# Mutating an antibody Fv against a DUF6894 domain-containing protein

The target is a DUF6894 domain-containing protein from Alphaproteobacteria, possibly a single domain of it: MPHYHFNVHDGASTLDREGMFLADISAARRQAMLLAGALLEADTDKQRDGRPWLMEVTNQAGEALFRLDFKLTTNAFGPSAL

The starting Fv is: VH: QVQLQESGPGLVKPSETLSLTCTVSGGSITSGFISWGWIRQPPGKGLEWIGSILAQRKTDYNPSLKSRVTISVDTSKNQFSLKMNSMTAADTAVYYCARIEPGIDPDDGGLRGQYILYWGQGTLVTVSS VL: QSALTQPPSVSGAPGQRVAISCTGSSAYIGPDNYVHWYQQLPRTAPKLLIYGNNKRPSGVPDRFSGSQSGTSASLVITGLQPEDEADYFCQSNEYGSFILVFGTGTKVTVL

The two are predicted to dock like this:
């Protein structure tokens, strides 16, 4: 069963040294979405500052397979709306 | 092999704050999407989950205790801690620290419910006036 | 009020089969929400006995087995031995959350 590591970069790097055994990359993508959702929910105020949050998923050899990127972007509105 | 050991005072006065530390050995507290948590057991009673911290970032607490509980991590010491304010006699219990697995289904990557892989030895905390 | 309910006690003679139920609602037990079991020997910390409904960690004898059906789970001990006298707890998450809930606990007595 392949071994995947779920590394988080949000201004600091947290490397997933233990990893998870999952059947395939489809299982890894689902796990990544679920974990990212949980972690981003806990960190919502920090994400509003435009600071990028990403999760990079690697194989056992450290090769990047895919990544999730999250950034909250706020648009400005001009004063002409009145 | 991962081992967990609780440390802290065995006696706390009513209204004061309990502070416990769990030292993790044989593995890194920063590894994986692991939760680190606290469970208590009043003498002769059942188990009550207090709270957990997932991946050093996400804290979750028992709703009945949430207003007075804080869990934190010190990665440099490979430790995590429990603070519980406003202690009363009802809080007398054995307190366990724990390593909590995410409970994944490896076939589809779904979350199926967390479980406690390793328990600390437990430390009795008595709240006495 | 207990999210997971277990019988307070069960008993059996050596060599017999005992079963411990863990009943809840769909909020706590279901096909996508697994049940785990812990053994607590007298004056010791609990130990993981069964996880993911029916999986045994290394070192747990195969006379311990678990199952889940509907909103209930069961732990079965076959070939009951004196050292199996302990308290047994089921545990799950509240569905869709990171909140852990324990069953009410069952004392197994070996006659």
């Amino acid at each position: 069963m392949p071994h995947y590591h779920f590394n988080v970069h949000d201004g600091a790097s947290t490397l997933d040294r233990e990893g998870m055994f999952l059947a395939d990359i489809s299982a890894a993508r689902r796990q990544a979405m679920l974990l990212a959702g949980a972690l981003l929910e806990a960190d919502t105020d920090k994400q509003r500052d435009g600071r990028p949050w990403l999760m990079e998923v690697t194989n056992q050899a450290g090769e990047a397979l895919f990544r999730l990127d999250f950034k909250l972007t706020t648009n400005a509105f001009g004063p002409s709306a009145l | 092999q991962v081992q967990l050991q609780e440390s802290g005072p065995g006696l706390v006065k009513p209204s004061e704050t309990l502070s416990l530390t769990c030292t993790v050995s044989g593995g890194s507290i920063t590894s994986g999407f692991i939760s680190w948590g606290w469970i208590r057991q009043p003498p002769g009673k059942g188990l009550e989950w207090i709270g957990s911290i997932l991946a050093q970032r996400k804290t979750d607490y028992n709703p009945s205790l949430k207003s007075r509980v804080t869990i934190s991590v010190d990665t440099s010491k490979n430790q995590f801690s429990l603070k519980m304010n406003s202690m009363t006699a009802a809080d007398t219990a054995v307190y366990y620290c724990a390593r909590i697995e995410p409970g994944i289904d490896p076939d589809d990557g779904g979350l199926r419910g967390q479980y406690i892989l390793y328990w600390g030895q437990g430390t009795l905390v008595t709240v006495s006036s | 009020q207990s999210a997971l309910t277990q019988p307070p006690s069960v008993s059996g003679a050596p060599g017999q089969r005992v079963a411990i139920s863990c009943t809840g609602s769909s909020a706590y037990i279901g096909p996508d929400n697994y049940v785990h079991w812990y053994q607590q020997l007298p004056r010791t910390a609990p130990k993981l006995l069964i996880y993911g409904n029916n999986k045994r960690p290394s070192g747990v004898p195969d006379r311990f087995s678990g199952s889940q059906s509907g909103t209930s789970a069961s732990l079965v001990i076959t070939g009951l031995q004196p050292e199996d006298e302990a308290d047994y707890f089921c545990q799950s998450n509240e569905y869709g959350s990171f909140i852990l809930v324990f069953g009410t606990g069952t004392k197994v007595t070996v006659l």

The site combines a helical face (target R30, Q31, L34, L35, A38, L39), strand residues F6 and V8, and loops bearing D10, T14, D16, E18 and M20. Binder residues are labelled heavy or light and numbered sequentially along each chain. All structures and outcomes here are computed, not measured. Each step is compared with the parent, the best design so far.

## 1. Heavy G110Y and L111N

In CDR-H3, heavy G110 grazes target R30 and L34, while heavy L111 rests against L34. For this variant, the predicted interface is worse, and the parent stays. The tyrosine lies against target R30 and hydrogen-bonds to it, but the asparagine scarcely reaches the target, and heavy L54 leaves target L39. Lost hydrophobic contact may outweigh the gain.

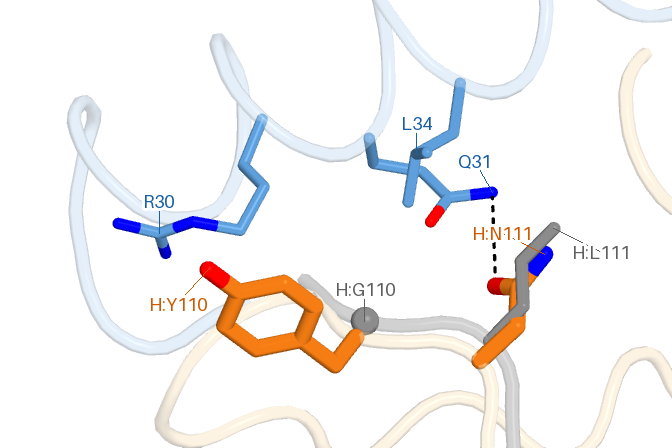
Heavy G110Y and L111N near target R30, Q31 and L34, with old side chains gray, new ones orange and target residues blue. Only one of the repeated predictions is pictured each time, with dashes for its possible hydrogen bonds; the text counts only contacts that most of the models share.

## 2. Heavy G32A and L111N

Heavy G32, in CDR-H1, hydrogen-bonds through its backbone to target D16; heavy L111 touches target L34. This binder is predicted to engage the target more tightly and becomes the parent. Alanine keeps the bond and adds contact with D16, while heavy S28, T30 and S31 reach target R17, L15 and E18. The asparagine finds no steady partner, suggesting, without proving, that CDR-H1 supplies the gain.

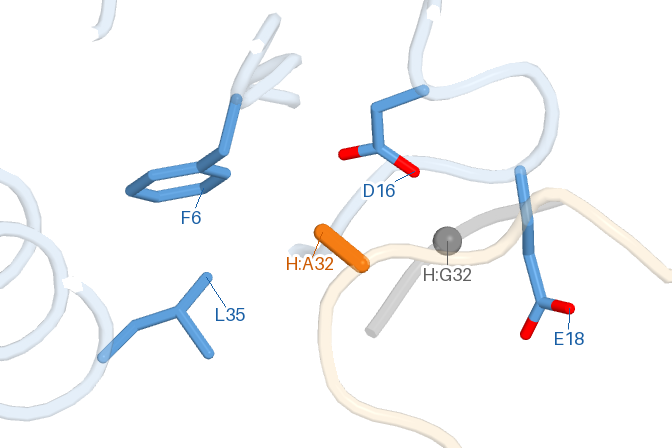
Heavy G32A near target F6, D16, E18 and L35.

## 3. Heavy S31K and R57F

Heavy S31 hydrogen-bonds to target E18. Heavy R57, in CDR-H2, forms a salt bridge with target D10 and a hydrogen bond with T14. This form has a far weaker predicted grip and is discarded. No reliable bound arrangement emerges. Phenylalanine cannot reproduce arginine's polar interactions, a plausible cost, though the lysine may contribute.

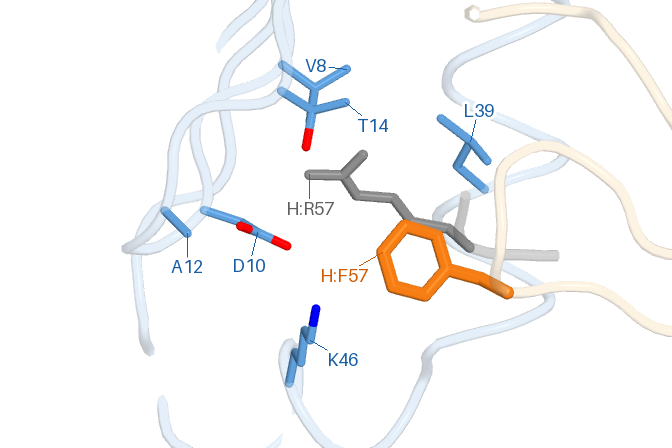
Heavy R57F near target V8, D10, T14 and L39.

## 4. Heavy I104F and P106I

In CDR-H3, heavy I104 touches target M20 and Q31. Heavy P106 touches target M1 and L22 and shares a backbone hydrogen bond with A23. Predicted binding is much lower, so neither mutation is kept. Of these contacts only L22 disappears, though heavy S28 and T30 also disengage. Losing proline's rigidity or adding aromatic bulk may disturb the loop.

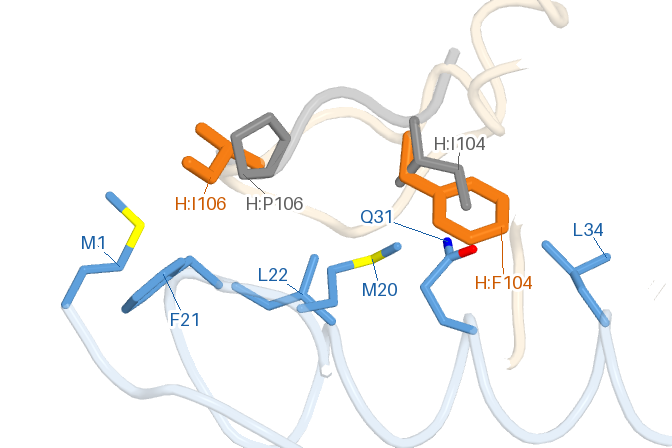
Heavy I104F and P106I near target M1, M20, L22 and Q31.

## 5. Heavy S31P and R99I

Both old residues engage target E18, heavy S31 by a hydrogen bond and heavy R99 by a salt bridge. The predicted interface is far worse, and the parent stands. The complex cannot be modelled with confidence, plausibly because two nonpolar replacements deprive the glutamate of its partners.

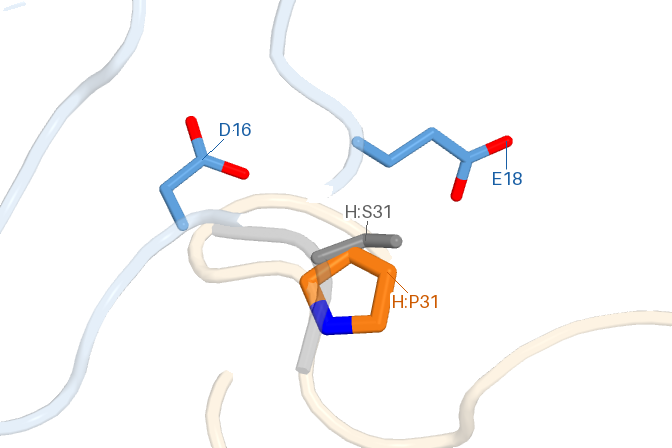
Heavy S31P near target D16 and E18.

## 6. Heavy G110Y and light F98Y

Heavy G110 has no steady contact in this parent, and light F98, in CDR-L3, lies against target A38. The binder bearing both tyrosines is predicted to engage more tightly and becomes the parent. Light Y98 retains A38, heavy Y110 lies against target R30, and heavy N111 now hydrogen-bonds to target Q31. Aromatic rings pair well with arginine, but step 1 suggests that any benefit depends on the accompanying residues.

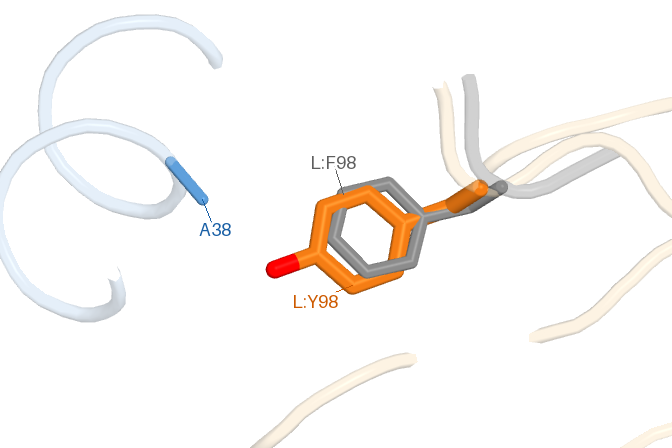
Light F98Y beside target A38.

## 7. Heavy F33M and N111L

Heavy F33, in CDR-H1, sits among target F6, M20, Q31 and L35; heavy N111 hydrogen-bonds to Q31. This form is predicted to grip far less tightly and is dropped. Methionine loses L35, and leucine gives up the hydrogen bond while only brushing target L34. Either loss could matter.

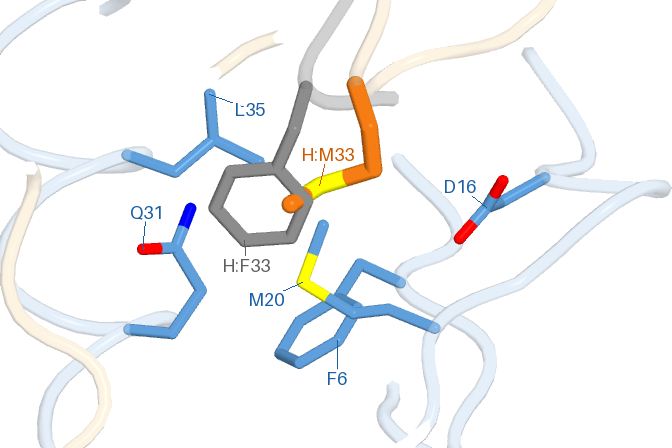
Heavy F33M near target F6, M20, Q31 and L35.

## 8. Heavy F33M and D107Y

Heavy F33 occupies the same hydrophobic patch, while heavy D107 skims target M1 and A23. Predicted binding is lower, leaving the parent in place. Methionine keeps the ring's partners and tyrosine settles against M1 and A23, but heavy S28, T30 and S31 lose contacts. A flexible chain may support CDR-H1 less well than a rigid ring.

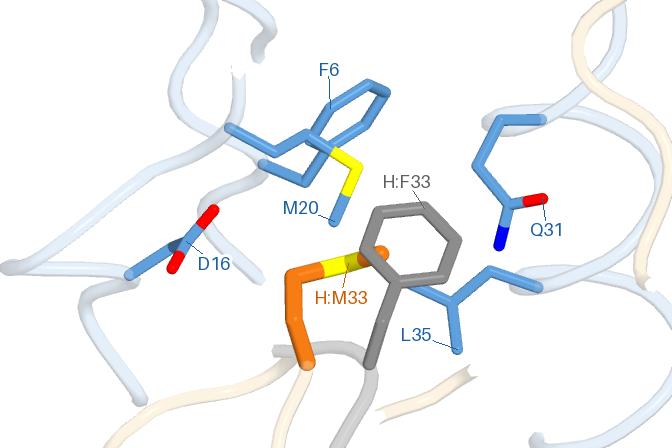
Heavy F33M beside target F6, D16, M20 and L35.

## 9. Heavy T30F and L54K

Heavy T30 hydrogen-bonds to the backbone of target L15, and heavy L54, in CDR-H2, covers target L35 and L39. The modelled interface is far worse, and both mutations are discarded. Phenylalanine finds no lasting contact and lysine hardly reaches L35, although heavy R57 gains a salt bridge with target D43. A charge probably suits this leucine surface poorly.

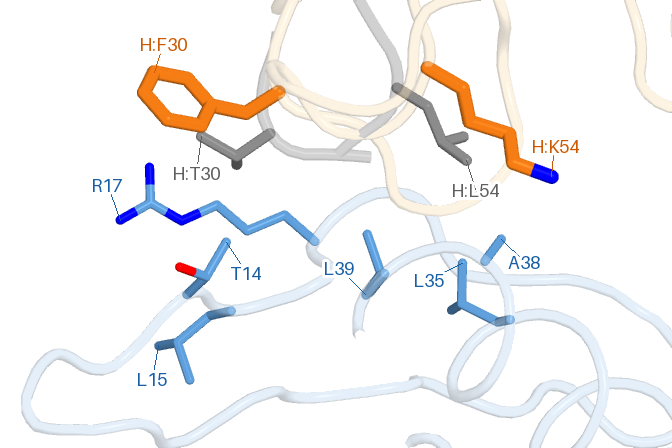
Heavy T30F and L54K near target L15, L35 and L39.

## 10. Heavy S31H and R57S

Heavy S31 hydrogen-bonds to target E18, while heavy R57 engages target V8, D10, A12, T14 and L39. This binder is predicted to engage less tightly, so the parent remains. Histidine preserves the E18 bond, but serine merely grazes target L39 and A42. The missing arginine network is the likelier cause.

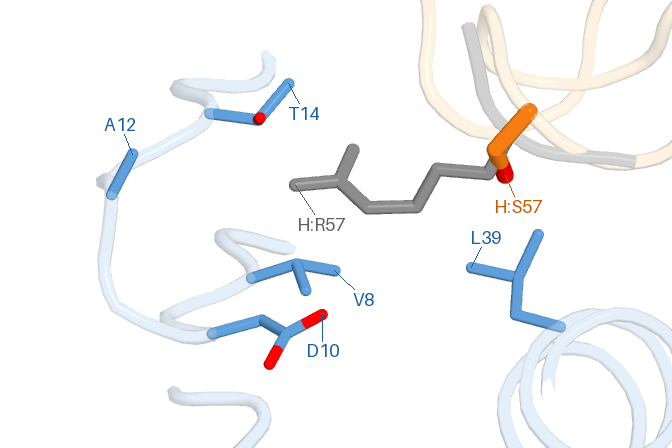
Heavy R57S near target V8, D10, A12, T14 and L39.

## 11. Heavy Y110L and N111Q

Heavy Y110 lies against target R30, and heavy N111 hydrogen-bonds to target Q31. The predicted grip is much weaker, and neither mutation is retained. Both interactions survive, and glutamine even adds target L34, so the contacts do not explain the drop.

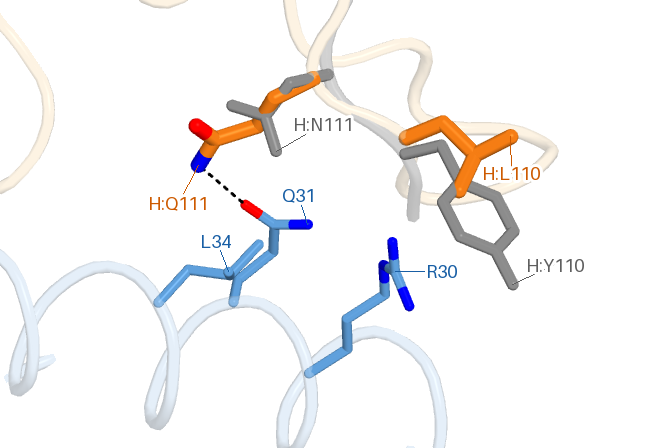
Heavy Y110L and N111Q near target R30, Q31 and L34.

## 12. Heavy A32H and R57V

Heavy A32 touches and hydrogen-bonds to target D16; heavy R57 holds its network around target D10. Predicted binding is lower, and the parent is unchanged. Histidine bonds to the backbone of target F6 and T14, but valine only brushes target L39 and A42. Losing the arginine again seems costly, which obscures the histidine's own effect.

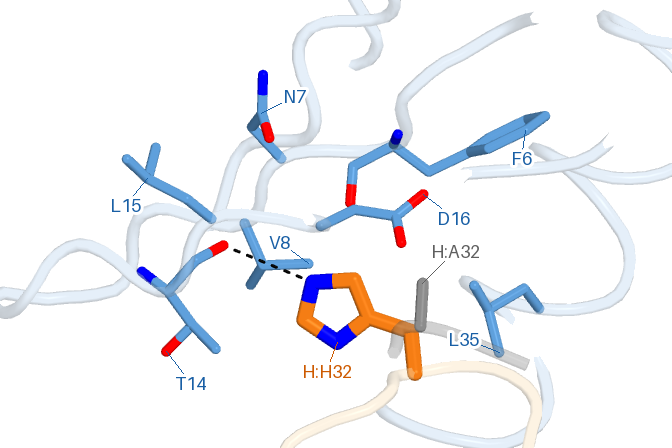
Heavy A32H near target F6, V8, T14 and D16.

## 13. Heavy F33M and I104F

Heavy F33 and I104 both touch target M20 and Q31, with F33 also reaching target F6 and L35. The predicted interface is far worse, and the pair is dropped. Methionine keeps those partners, while the new phenylalanine trades Q31 for target L22. Both mutations appeared in earlier setbacks, hinting that side-chain shape matters here beyond hydrophobicity.

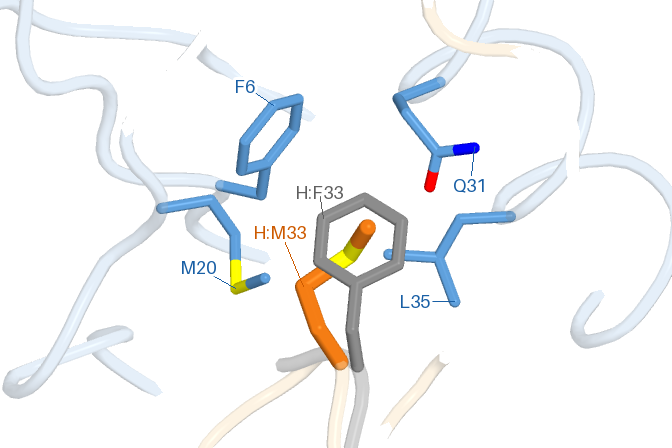
Heavy F33M among target F6, M20, Q31 and L35.

## 14. Heavy A32V and D108S

Heavy A32 touches target D16 and bonds to it through the backbone; heavy D108 grazes target A27 and R30. This binder is predicted to engage more tightly and becomes the parent. Valine loses the bond but reaches target L35, and the serine's backbone hydrogen-bonds to R30. Either gain may be responsible. Heavy S28, T30 and S31 lose contacts here too, so those losses alone are unlikely to explain earlier setbacks.

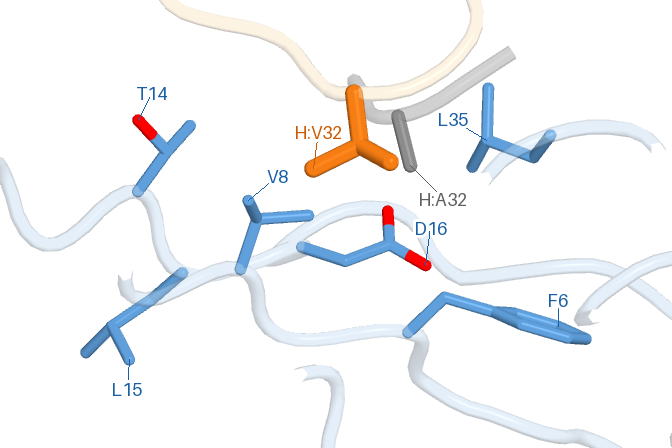
Heavy A32V near target F6, D16 and L35.

## 15. Heavy T30M and S108E

Heavy T30 now only skims target T14, and heavy S108 bonds through its backbone to target R30. The predicted grip is about the same, so the parent is kept. Methionine remains peripheral, and glutamate preserves the bond, which needs no particular side chain.

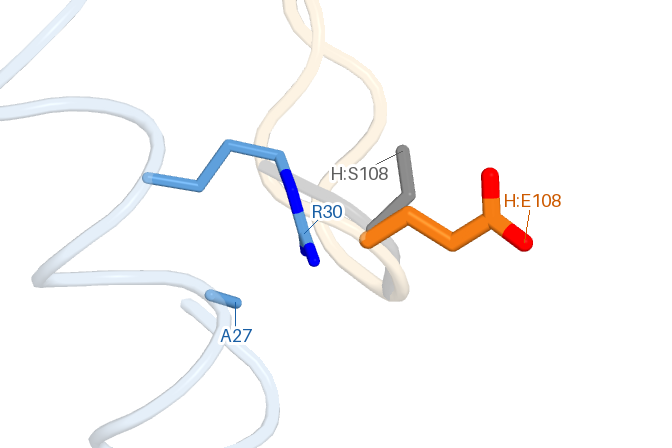
Heavy S108E near target A27 and R30.

## The final design

The best design, from step 14, carries heavy G32V, D108S, G110Y and L111N with light F98Y. It is predicted to bind far better than the starting Fv, through a confidently modelled interface.

Its sequence is: VH: QVQLQESGPGLVKPSETLSLTCTVSGGSITSVFISWGWIRQPPGKGLEWIGSILAQRKTDYNPSLKSRVTISVDTSKNQFSLKMNSMTAADTAVYYCARIEPGIDPDSGYNRGQYILYWGQGTLVTVSS VL: QSALTQPPSVSGAPGQRVAISCTGSSAYIGPDNYVHWYQQLPRTAPKLLIYGNNKRPSGVPDRFSGSQSGTSASLVITGLQPEDEADYFCQSNEYGSYILVFGTGTKVTVL

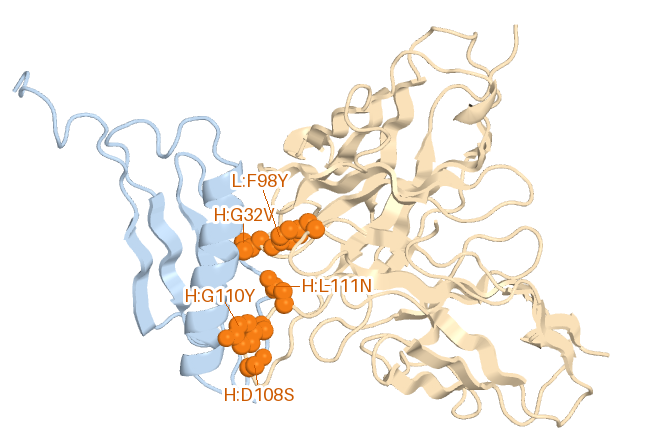
The final complex, with the target pale blue, the binder pale orange and side chains that differ from the start as orange spheres.

## What the predictions favor

Every mutation was tested in a pair, so these preferences are inferences. The predictions favor a hydrophobic core: valine at heavy 32 and phenylalanine at heavy 33 against target L35, leucine at heavy 54 against target L39, and isoleucine at heavy 104 and proline at heavy 106 along target M20 and L22. Arginines at heavy 57 and 99 answer target D10 and E18. On the helix, tyrosine at heavy 110 suits target R30, asparagine at heavy 111 suits target Q31, and tyrosine at light 98 covers target A38. Heavy 30 and 108 appear more tolerant.

The predictions argue against removing either arginine, placing lysine at heavy 54, shortening or reshaping the heavy 110–111 pair, or substituting methionine at heavy 33 or phenylalanine at heavy 104, even where the replacements reach the same target residues.